The target was a phage tail protein, or possibly one domain of it, and the binder was an 81-residue minibinder. The site combined a largely helical surface, where nonpolar side chains lay among charged ones, with the adjoining loops.

Target sequence: MQTNEYVDVYLTVSGDTWDIISYKVYGDENYVKELMEANPSYMSITIFPSGIDIIIPDIEIKDTSAQLPWKEE

Starting binder sequence: GKSSSKKLSKKSKEAIKTWYPVIEKNVKGGNLTIGAAFGFVNSVVKDMPDYDKPKYITSEEELEEVLDDMKEIYDDVIKDQ

Backbone model:
Amino acid sequence: MQTNEYVDVYLTVSGDTWDIISYKVYGDENYVKELMEANPSYMSITIFPSGIDIIIPDIEIKDTSAQLPWKEE
Amino acid sequence: GKSSSKKLSKKSKEAIKTWYPVIEKNVKGGNLTIGAAFGFVNSVVKDMPDYDKPKYITSEEELEEVLDDMKEIYDDVIKDQ
Repeated sequence: MQTNEYVDVYLTVSGDTWDIISYKVYGDENYVKELMEANPSYMSITIFPSGIDIIIPDIEIKDTSAQLPWKEE
Repeated sequence: GKSSSKKLSKKSKEAIKTWYPVIEKNVKGGNLTIGAAFGFVNSVVKDMPDYDKPKYITSEEELEEVLDDMKEIYDDVIKDQ
């Protein structure tokens, strides 16, 4: 689905971490590496301040292969 | 284990060089949930085609062992430069 900007951007809130952002924008905390790769200037940040624009890449959700995310049991 | 660090391909060593400092800050610093930490480290291992210890991380004990192993590999890669 296209937005009016070609790319989705997420504006951080204070206390965000990469996994929180991944969960908010993809519904899944497992795309931290992909987010970092799209935002290399912020790779050194662990806990975000408010007000940073994070580029949200359009990624294909393919976590059914041999990769084992943590079970939610 | 130091046995895997000396045998790794250039691609695997480059992945460690790029990602270990980021892993250290986020995963060892406790700034990710445990599930996100598994996903992140497993995705980095996927970029290391000849790393298989383990091939897929499924427990917290394995995660800590891989992180220690990655640190050792990282230190070796930096020394070779």

All structures and binding effects described here came from computation rather than measurement.

At the start, the binder's first helix laid Trp19 and Val22 against target Met36, and its second helix brought Phe40 to the same residue. The loop between them reached target Asp19, Glu29, Thr46 and Ile47. Each step applied one or more substitutions to the current lead, initially the starting design, and was compared with that lead.

Step 1 was p.Leu32Ile + p.Phe40Ala. Leu32, in the binder's loop, rested against target Asp19, while Phe40 touched target Val32, Lys33 and Met36. The pair brought a large predicted loss and was dropped. No reliable bound arrangement emerged. Removing the ring probably left a hollow at the interface, and a side chain branched near the backbone may have strained the loop, but the effects could not be separated.

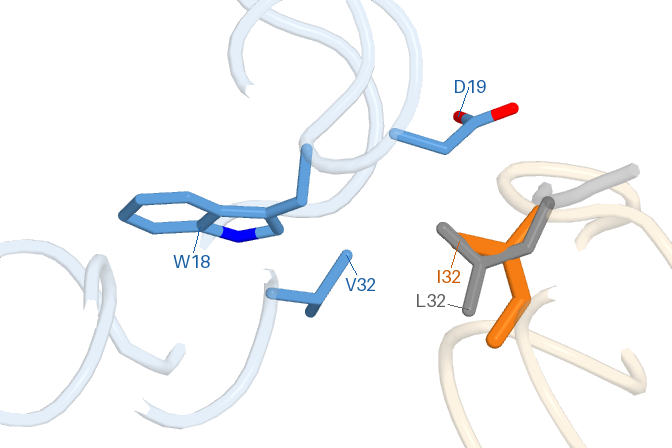
Binder p.Leu32Ile laid onto the earlier pose near target Trp18, Asp19 and Val32, with the old side chain gray, the new one orange and target residues blue. Throughout, dashed lines are the polar contacts of just the one model drawn; the discussion ignores those that don't recur across predictions.

Step 2, p.Asn31Asp, changed a binder loop residue that lay against target Thr46 and Ile47. The predicted effect was strongly negative, and the current lead stayed. The variant could not be placed on the target with confidence. Aspartate is nearly the same shape as asparagine, so charge was the likely problem: a carboxylate is costly to strip of water, and the site was already acidic.

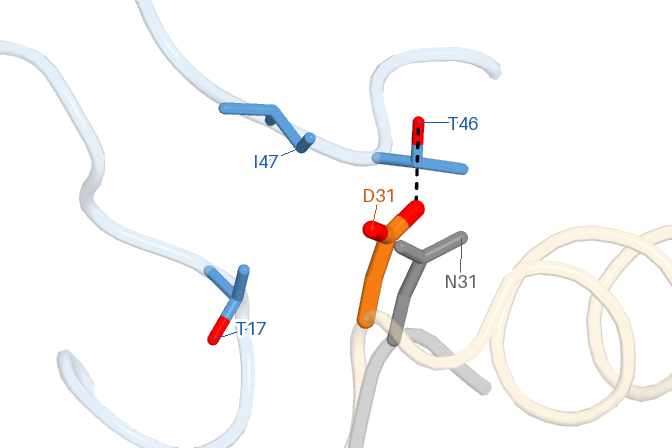
Binder p.Asn31Asp beside target Thr17, Thr46 and Ile47.

Step 3, p.Asn31Tyr, replaced the same asparagine next to target Thr46 and Ile47. It was predicted to strengthen binding, and the variant became the current lead. Tyr31 kept those neighbours, while the binder shifted and its Lys25 gained contact with target Thr46 and a hydrogen bond to the backbone of target Ser44. A less polar side chain may have covered this patch better, though the shift could also have contributed.

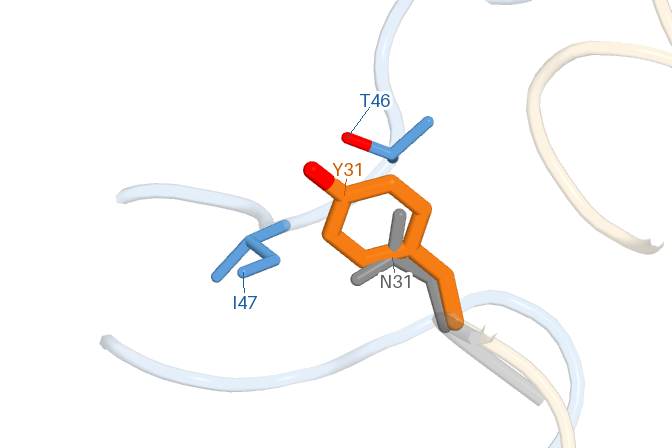
Binder p.Asn31Tyr with target Thr46 and Ile47.

In step 4, p.Asp47Glu lengthened an acid on the binder's second helix that formed a salt bridge with target Lys33 and sat near the like charge of target Glu37. Predicted binding was essentially unchanged, so Asp47 was retained. Glutamate kept the bridge and added packing against Lys33, and binder Gly35 gained a backbone hydrogen bond to target Trp70. The balance of attraction and repulsion apparently stayed much the same.

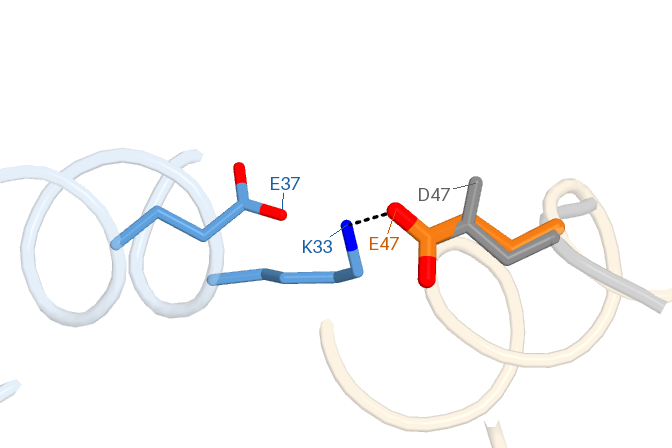
Binder p.Asp47Glu near target Lys33 and Glu37, with the old binder laid onto the new pose.

Step 5 combined p.Gly39Ser + p.Tyr56Lys. Gly39, in the binder's second helix, only grazed target Asn30, and Tyr56, in a binder loop, had no lasting contact with the target. The result was a predicted gain, and both substitutions were carried forward. Ser39 nestled against Asn30 and hydrogen-bonded to its backbone and side chain, whereas Lys56 found no steady partner. The new hydroxyl offered the more visible explanation, but extra positive charge could also have suited this acidic target, and neither substitution was tried alone.

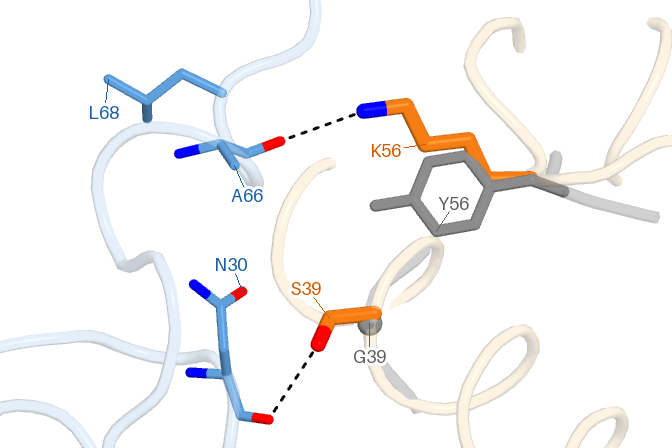
Binder p.Gly39Ser + p.Tyr56Lys with target Asn30, Ala66 and Leu68, the old binder laid onto the new pose.

Step 6, p.Leu32Gln + p.Asp47Tyr, altered the binder leucine beside target Asp19 and the aspartate paired with target Lys33. This design was expected to be a much weaker binder and was set aside. Its position on the target was uncertain. Tyrosine could not preserve the salt bridge, and glutamine made a nonpolar loop position polar; either might have been responsible.

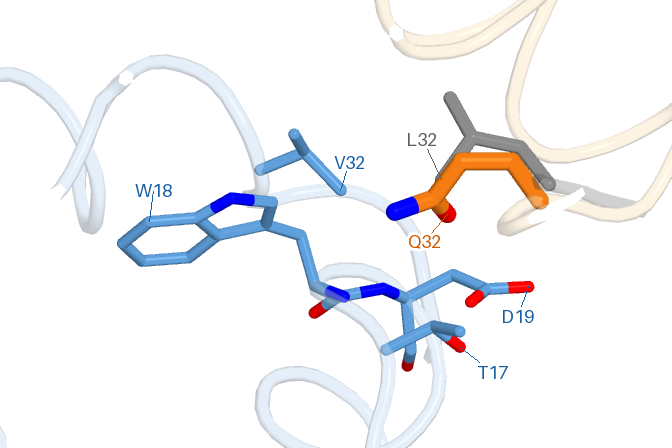
Binder p.Leu32Gln overlaid on the earlier pose, with target Thr17, Trp18, Asp19 and Val32.

Step 7 was p.Phe40Glu + p.Asp47Ser, replacing the binder ring that met target Val32, Lys33 and Met36, along with the acid bridging to Lys33. A large predicted loss left the current lead in place. There was no dependable model of the complex. A charge on that nonpolar patch was plausibly costly, although the salt bridge from position 47 was removed at the same time.

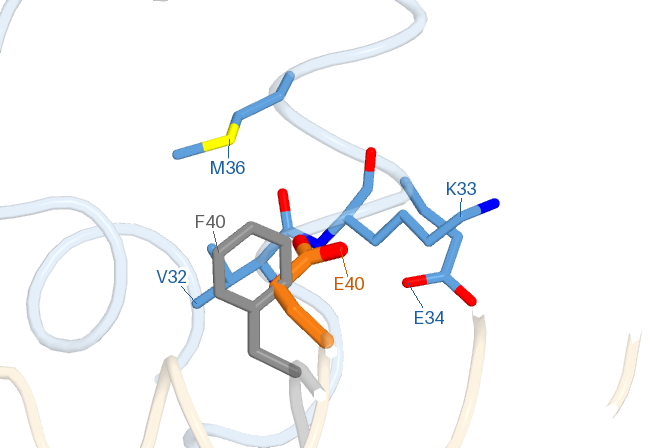
Binder p.Phe40Glu overlaid on the earlier pose, with target Val32, Lys33, Glu34 and Met36.

Step 8, p.Phe40Tyr + p.Asp47Met, changed the same binder residues, both neighbours of target Lys33. The pair was predicted to weaken binding greatly and was not kept. Again the binder could not be confidently positioned. Tyrosine may have pushed a hydroxyl into nonpolar surroundings, while methionine offered no charge to pair with the lysine.

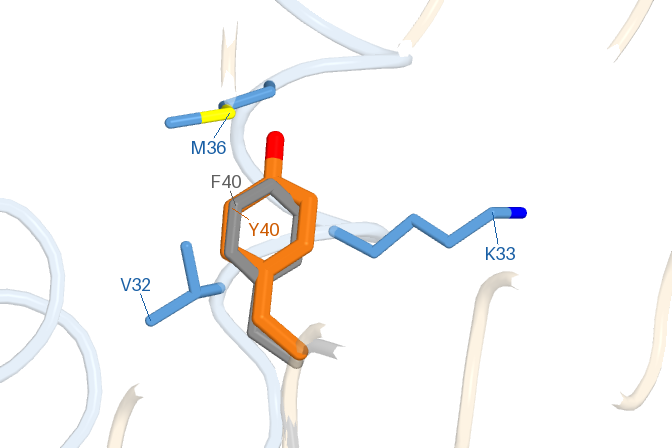
Binder p.Phe40Tyr overlaid on the earlier pose, with target Val32, Lys33 and Met36.

In step 9, p.Trp19Tyr replaced the binder tryptophan that spanned target Lys33, Met36, Glu37 and Met43. The predicted effect was negative, so Trp19 stayed. Tyrosine still touched Lys33 and Met43 and formed a hydrogen bond to Glu37, but it no longer reached Met36. Binder Val22 also picked up contact with Met43. These additions apparently did not make up for the broad surface of the indole ring.

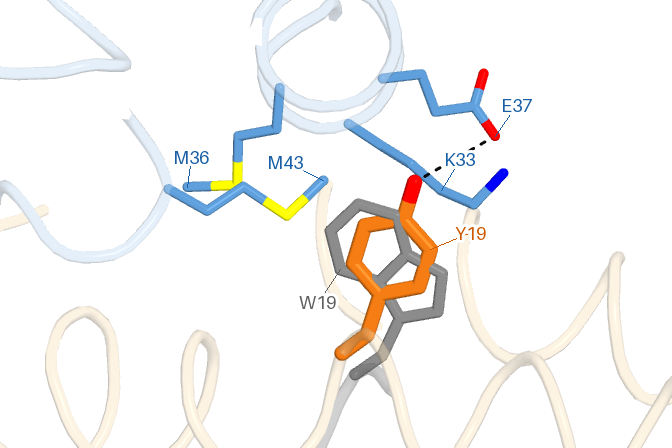
Binder p.Trp19Tyr among target Lys33, Met36, Glu37 and Met43.

Step 10, p.Phe40Ile, changed only the binder ring lying across target Val32, Lys33 and Met36. The variant was expected to be a weaker binder and was discarded. Isoleucine reached Met36 alone. Elsewhere, binder Ser39 lost a hydrogen bond to target Asn30, and binder Thr33 gained one to target Asp19. Being nonpolar seemed insufficient here, probably because the patch called for the reach and flat face of phenylalanine.

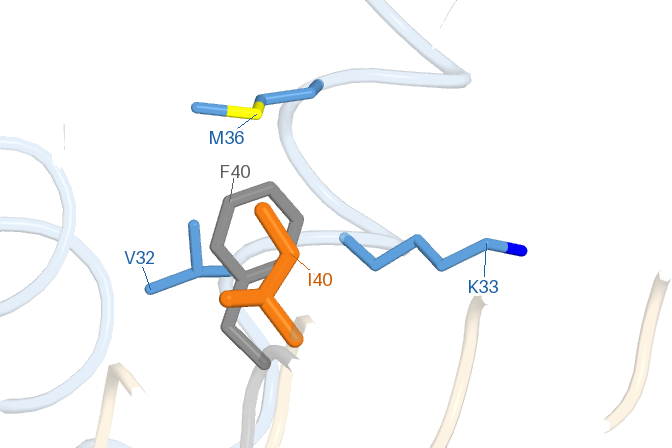
Binder p.Phe40Ile with target Val32, Lys33 and Met36.

Step 11 introduced p.Ala36Gln + p.Val44Tyr into the binder's second helix. Ala36 sat against target Asp19 and Glu29, with a backbone hydrogen bond to the latter, and Val44 touched target Lys33. The predicted effect was strongly negative, and neither was kept. No trustworthy binding geometry was found. Both side chains had grown considerably, so crowding at either position was a reasonable suspicion.

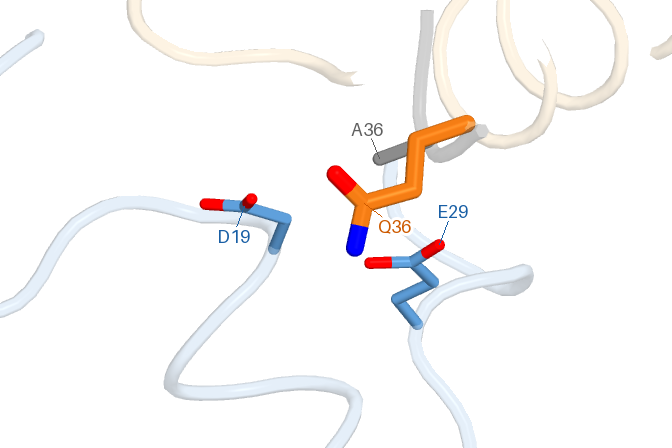
Binder p.Ala36Gln overlaid on the earlier pose, with target Asp19 and Glu29.

Step 12, p.Trp19Tyr + p.Phe40Tyr, exchanged both binder aromatics that shared target Lys33 and Met36. It gave a large predicted loss, and the current lead held. Tyr19 behaved as in step 9, and Tyr40 still touched target Val32, Lys33 and Met36. Since the pair fared worse than p.Trp19Tyr alone, the hydroxyl at position 40 probably carried a cost of its own, although the contacts did not show why.

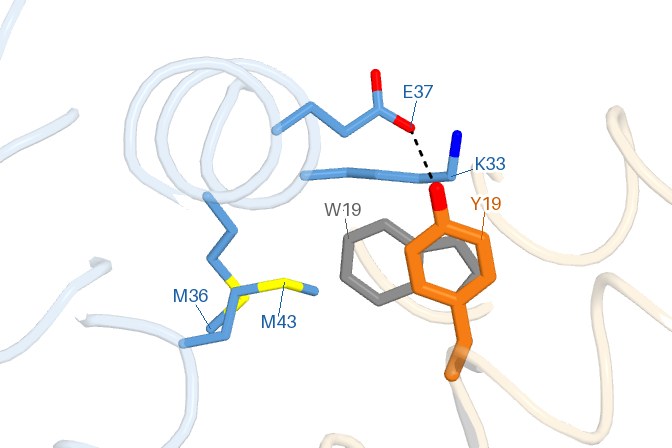
Binder p.Trp19Tyr in the step 12 variant, with target Lys33, Met36, Glu37 and Met43.

In step 13, p.Tyr31Val shortened the binder loop residue covering target Thr46 and Ile47. The predicted effect was about neutral, and Tyr31 remained. Valine touched target Thr17 and Thr46, and binder Asn26 regained contact with Thr46. An aromatic ring therefore seemed unnecessary. Taken with asparagine and aspartate, this suggested that position 31 preferred an uncharged side chain with some nonpolar surface.

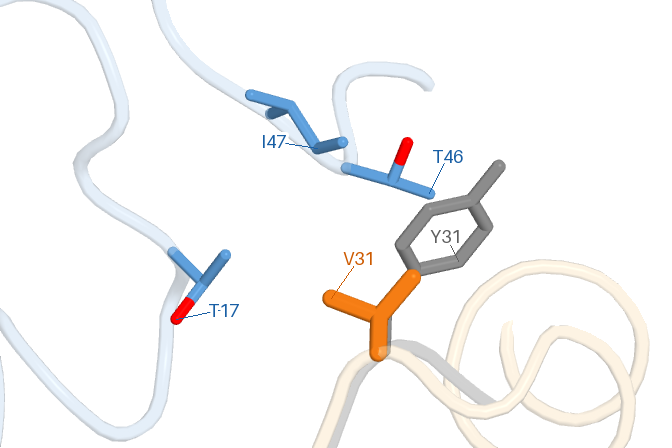
Binder p.Tyr31Val beside target Thr17, Thr46 and Ile47.

Step 14 was p.Val22Pro + p.Ser43Lys. Val22, in the binder's first helix, touched target Met36, and Ser43, in the second, touched target Lys33. The predicted effect was positive, making this the current lead. Pro22 met both Met36 and Met43 of the target. Lys43 lay along target Glu34, formed a salt bridge with it and hydrogen-bonded to the backbone of target Asn30. Binder Lys25 traded its hydrogen bond to target Ser44 for packing, and binder Asn26 replaced it against target Thr46. The charge pair and the wider methionine coverage could each have helped, despite proline's tendency to disturb helices, but their shares were not isolated.

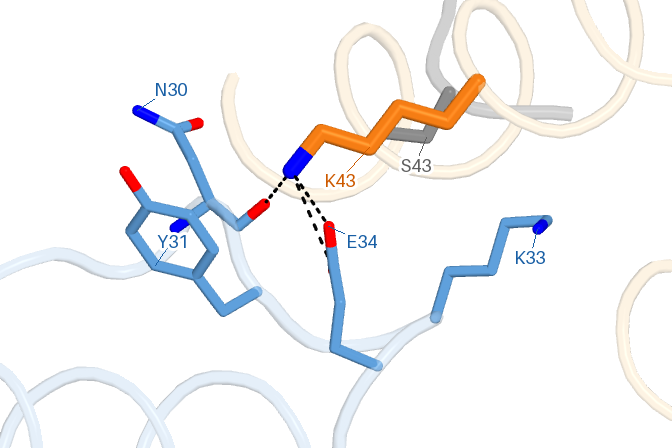
Binder p.Ser43Lys with target Asn30, Tyr31, Lys33 and Glu34.

Step 15, p.Pro22Ile + p.Gly35Ala, changed the binder proline on target Met36 and Met43 and a second-helix glycine that brushed target Glu29 and Asn30. It was predicted to weaken binding and was not adopted. Ile22 kept both methionines, while Ala35 only skimmed Glu29. Binder Lys25 returned to its earlier contacts, and binder Asn26 left target Thr46. The contacts gave no clear explanation; a subtle change in helix shape or a lack of room at position 35 was possible.

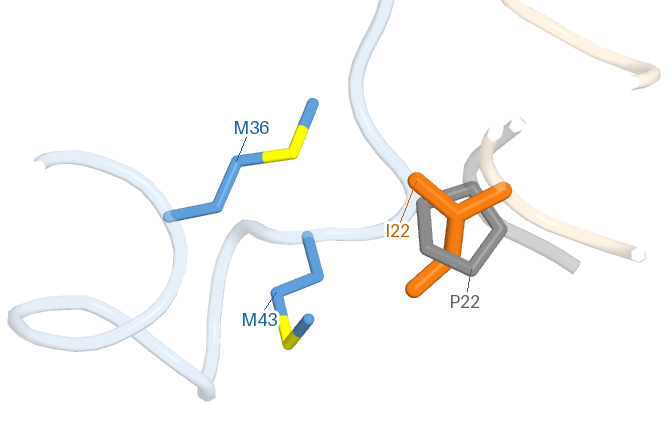
Binder p.Pro22Ile next to target Met36 and Met43.

Step 16 paired p.Ala36Arg + p.Val44Ser, at the binder alanine against target Asp19 and Glu29 and the valine on target Lys33. The variant was expected to be a far weaker binder and was dropped. Its bound position could not be established with confidence. Arginine might seem a natural partner for those acids, but the result, like step 11, was consistent with limited space at position 36. Both steps also replaced Val44, so that reading remained tentative.

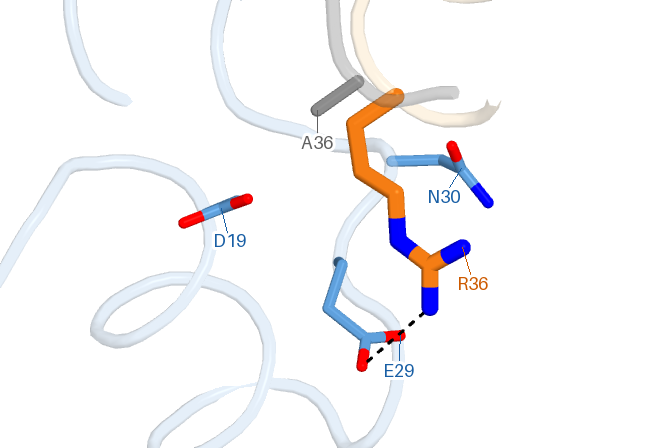
Binder p.Ala36Arg with target Asp19, Glu29 and Asn30.

The best design was the one from step 14, carrying p.Val22Pro + p.Asn31Tyr + p.Gly39Ser + p.Ser43Lys + p.Tyr56Lys. It showed a large predicted gain over the start, and its interface was modelled with confidence.

Final binder sequence: GKSSSKKLSKKSKEAIKTWYPPIEKNVKGGYLTIGAAFSFVNKVVKDMPDYDKPKKITSEEELEEVLDDMKEIYDDVIKDQ

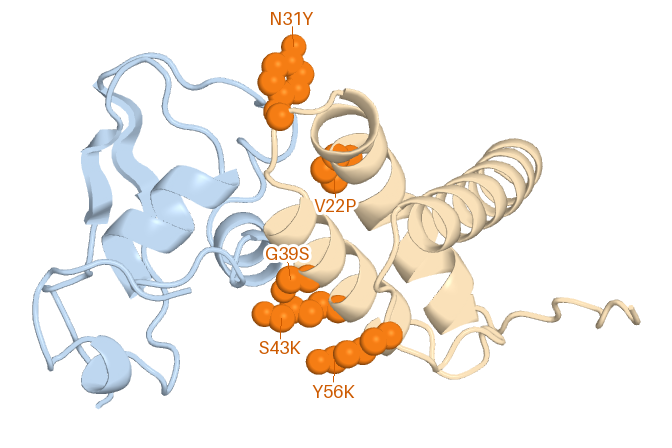
The whole final complex, with the target pale blue, the binder pale orange and side chains that differ from the start as orange spheres.

Overall, the predictions favored an aromatic centre of binder Trp19 and Phe40, covering target Met36, Lys33 and their neighbours. Tyrosine at 19 and isoleucine at 40 each brought a predicted loss, and every pair that replaced Phe40 fared far worse. Near target Thr46, binder position 31 did best with uncharged, fairly nonpolar tyrosine or valine, and aspartate was the residue to avoid.

Around that centre, the predictions favored polar partners matched to the target: binder Ser39 at Asn30, Lys43 at Glu34, and either acid at position 47 facing Lys33. Ser39 arrived together with Lys56, and Lys43 with Pro22 on the target methionines, so the support applied to those pairs. Paired substitutions likewise argued, less firmly, for keeping binder Leu32 and Val44, leaving Gly35 and Ala36 small, and preserving the negative charge at 47.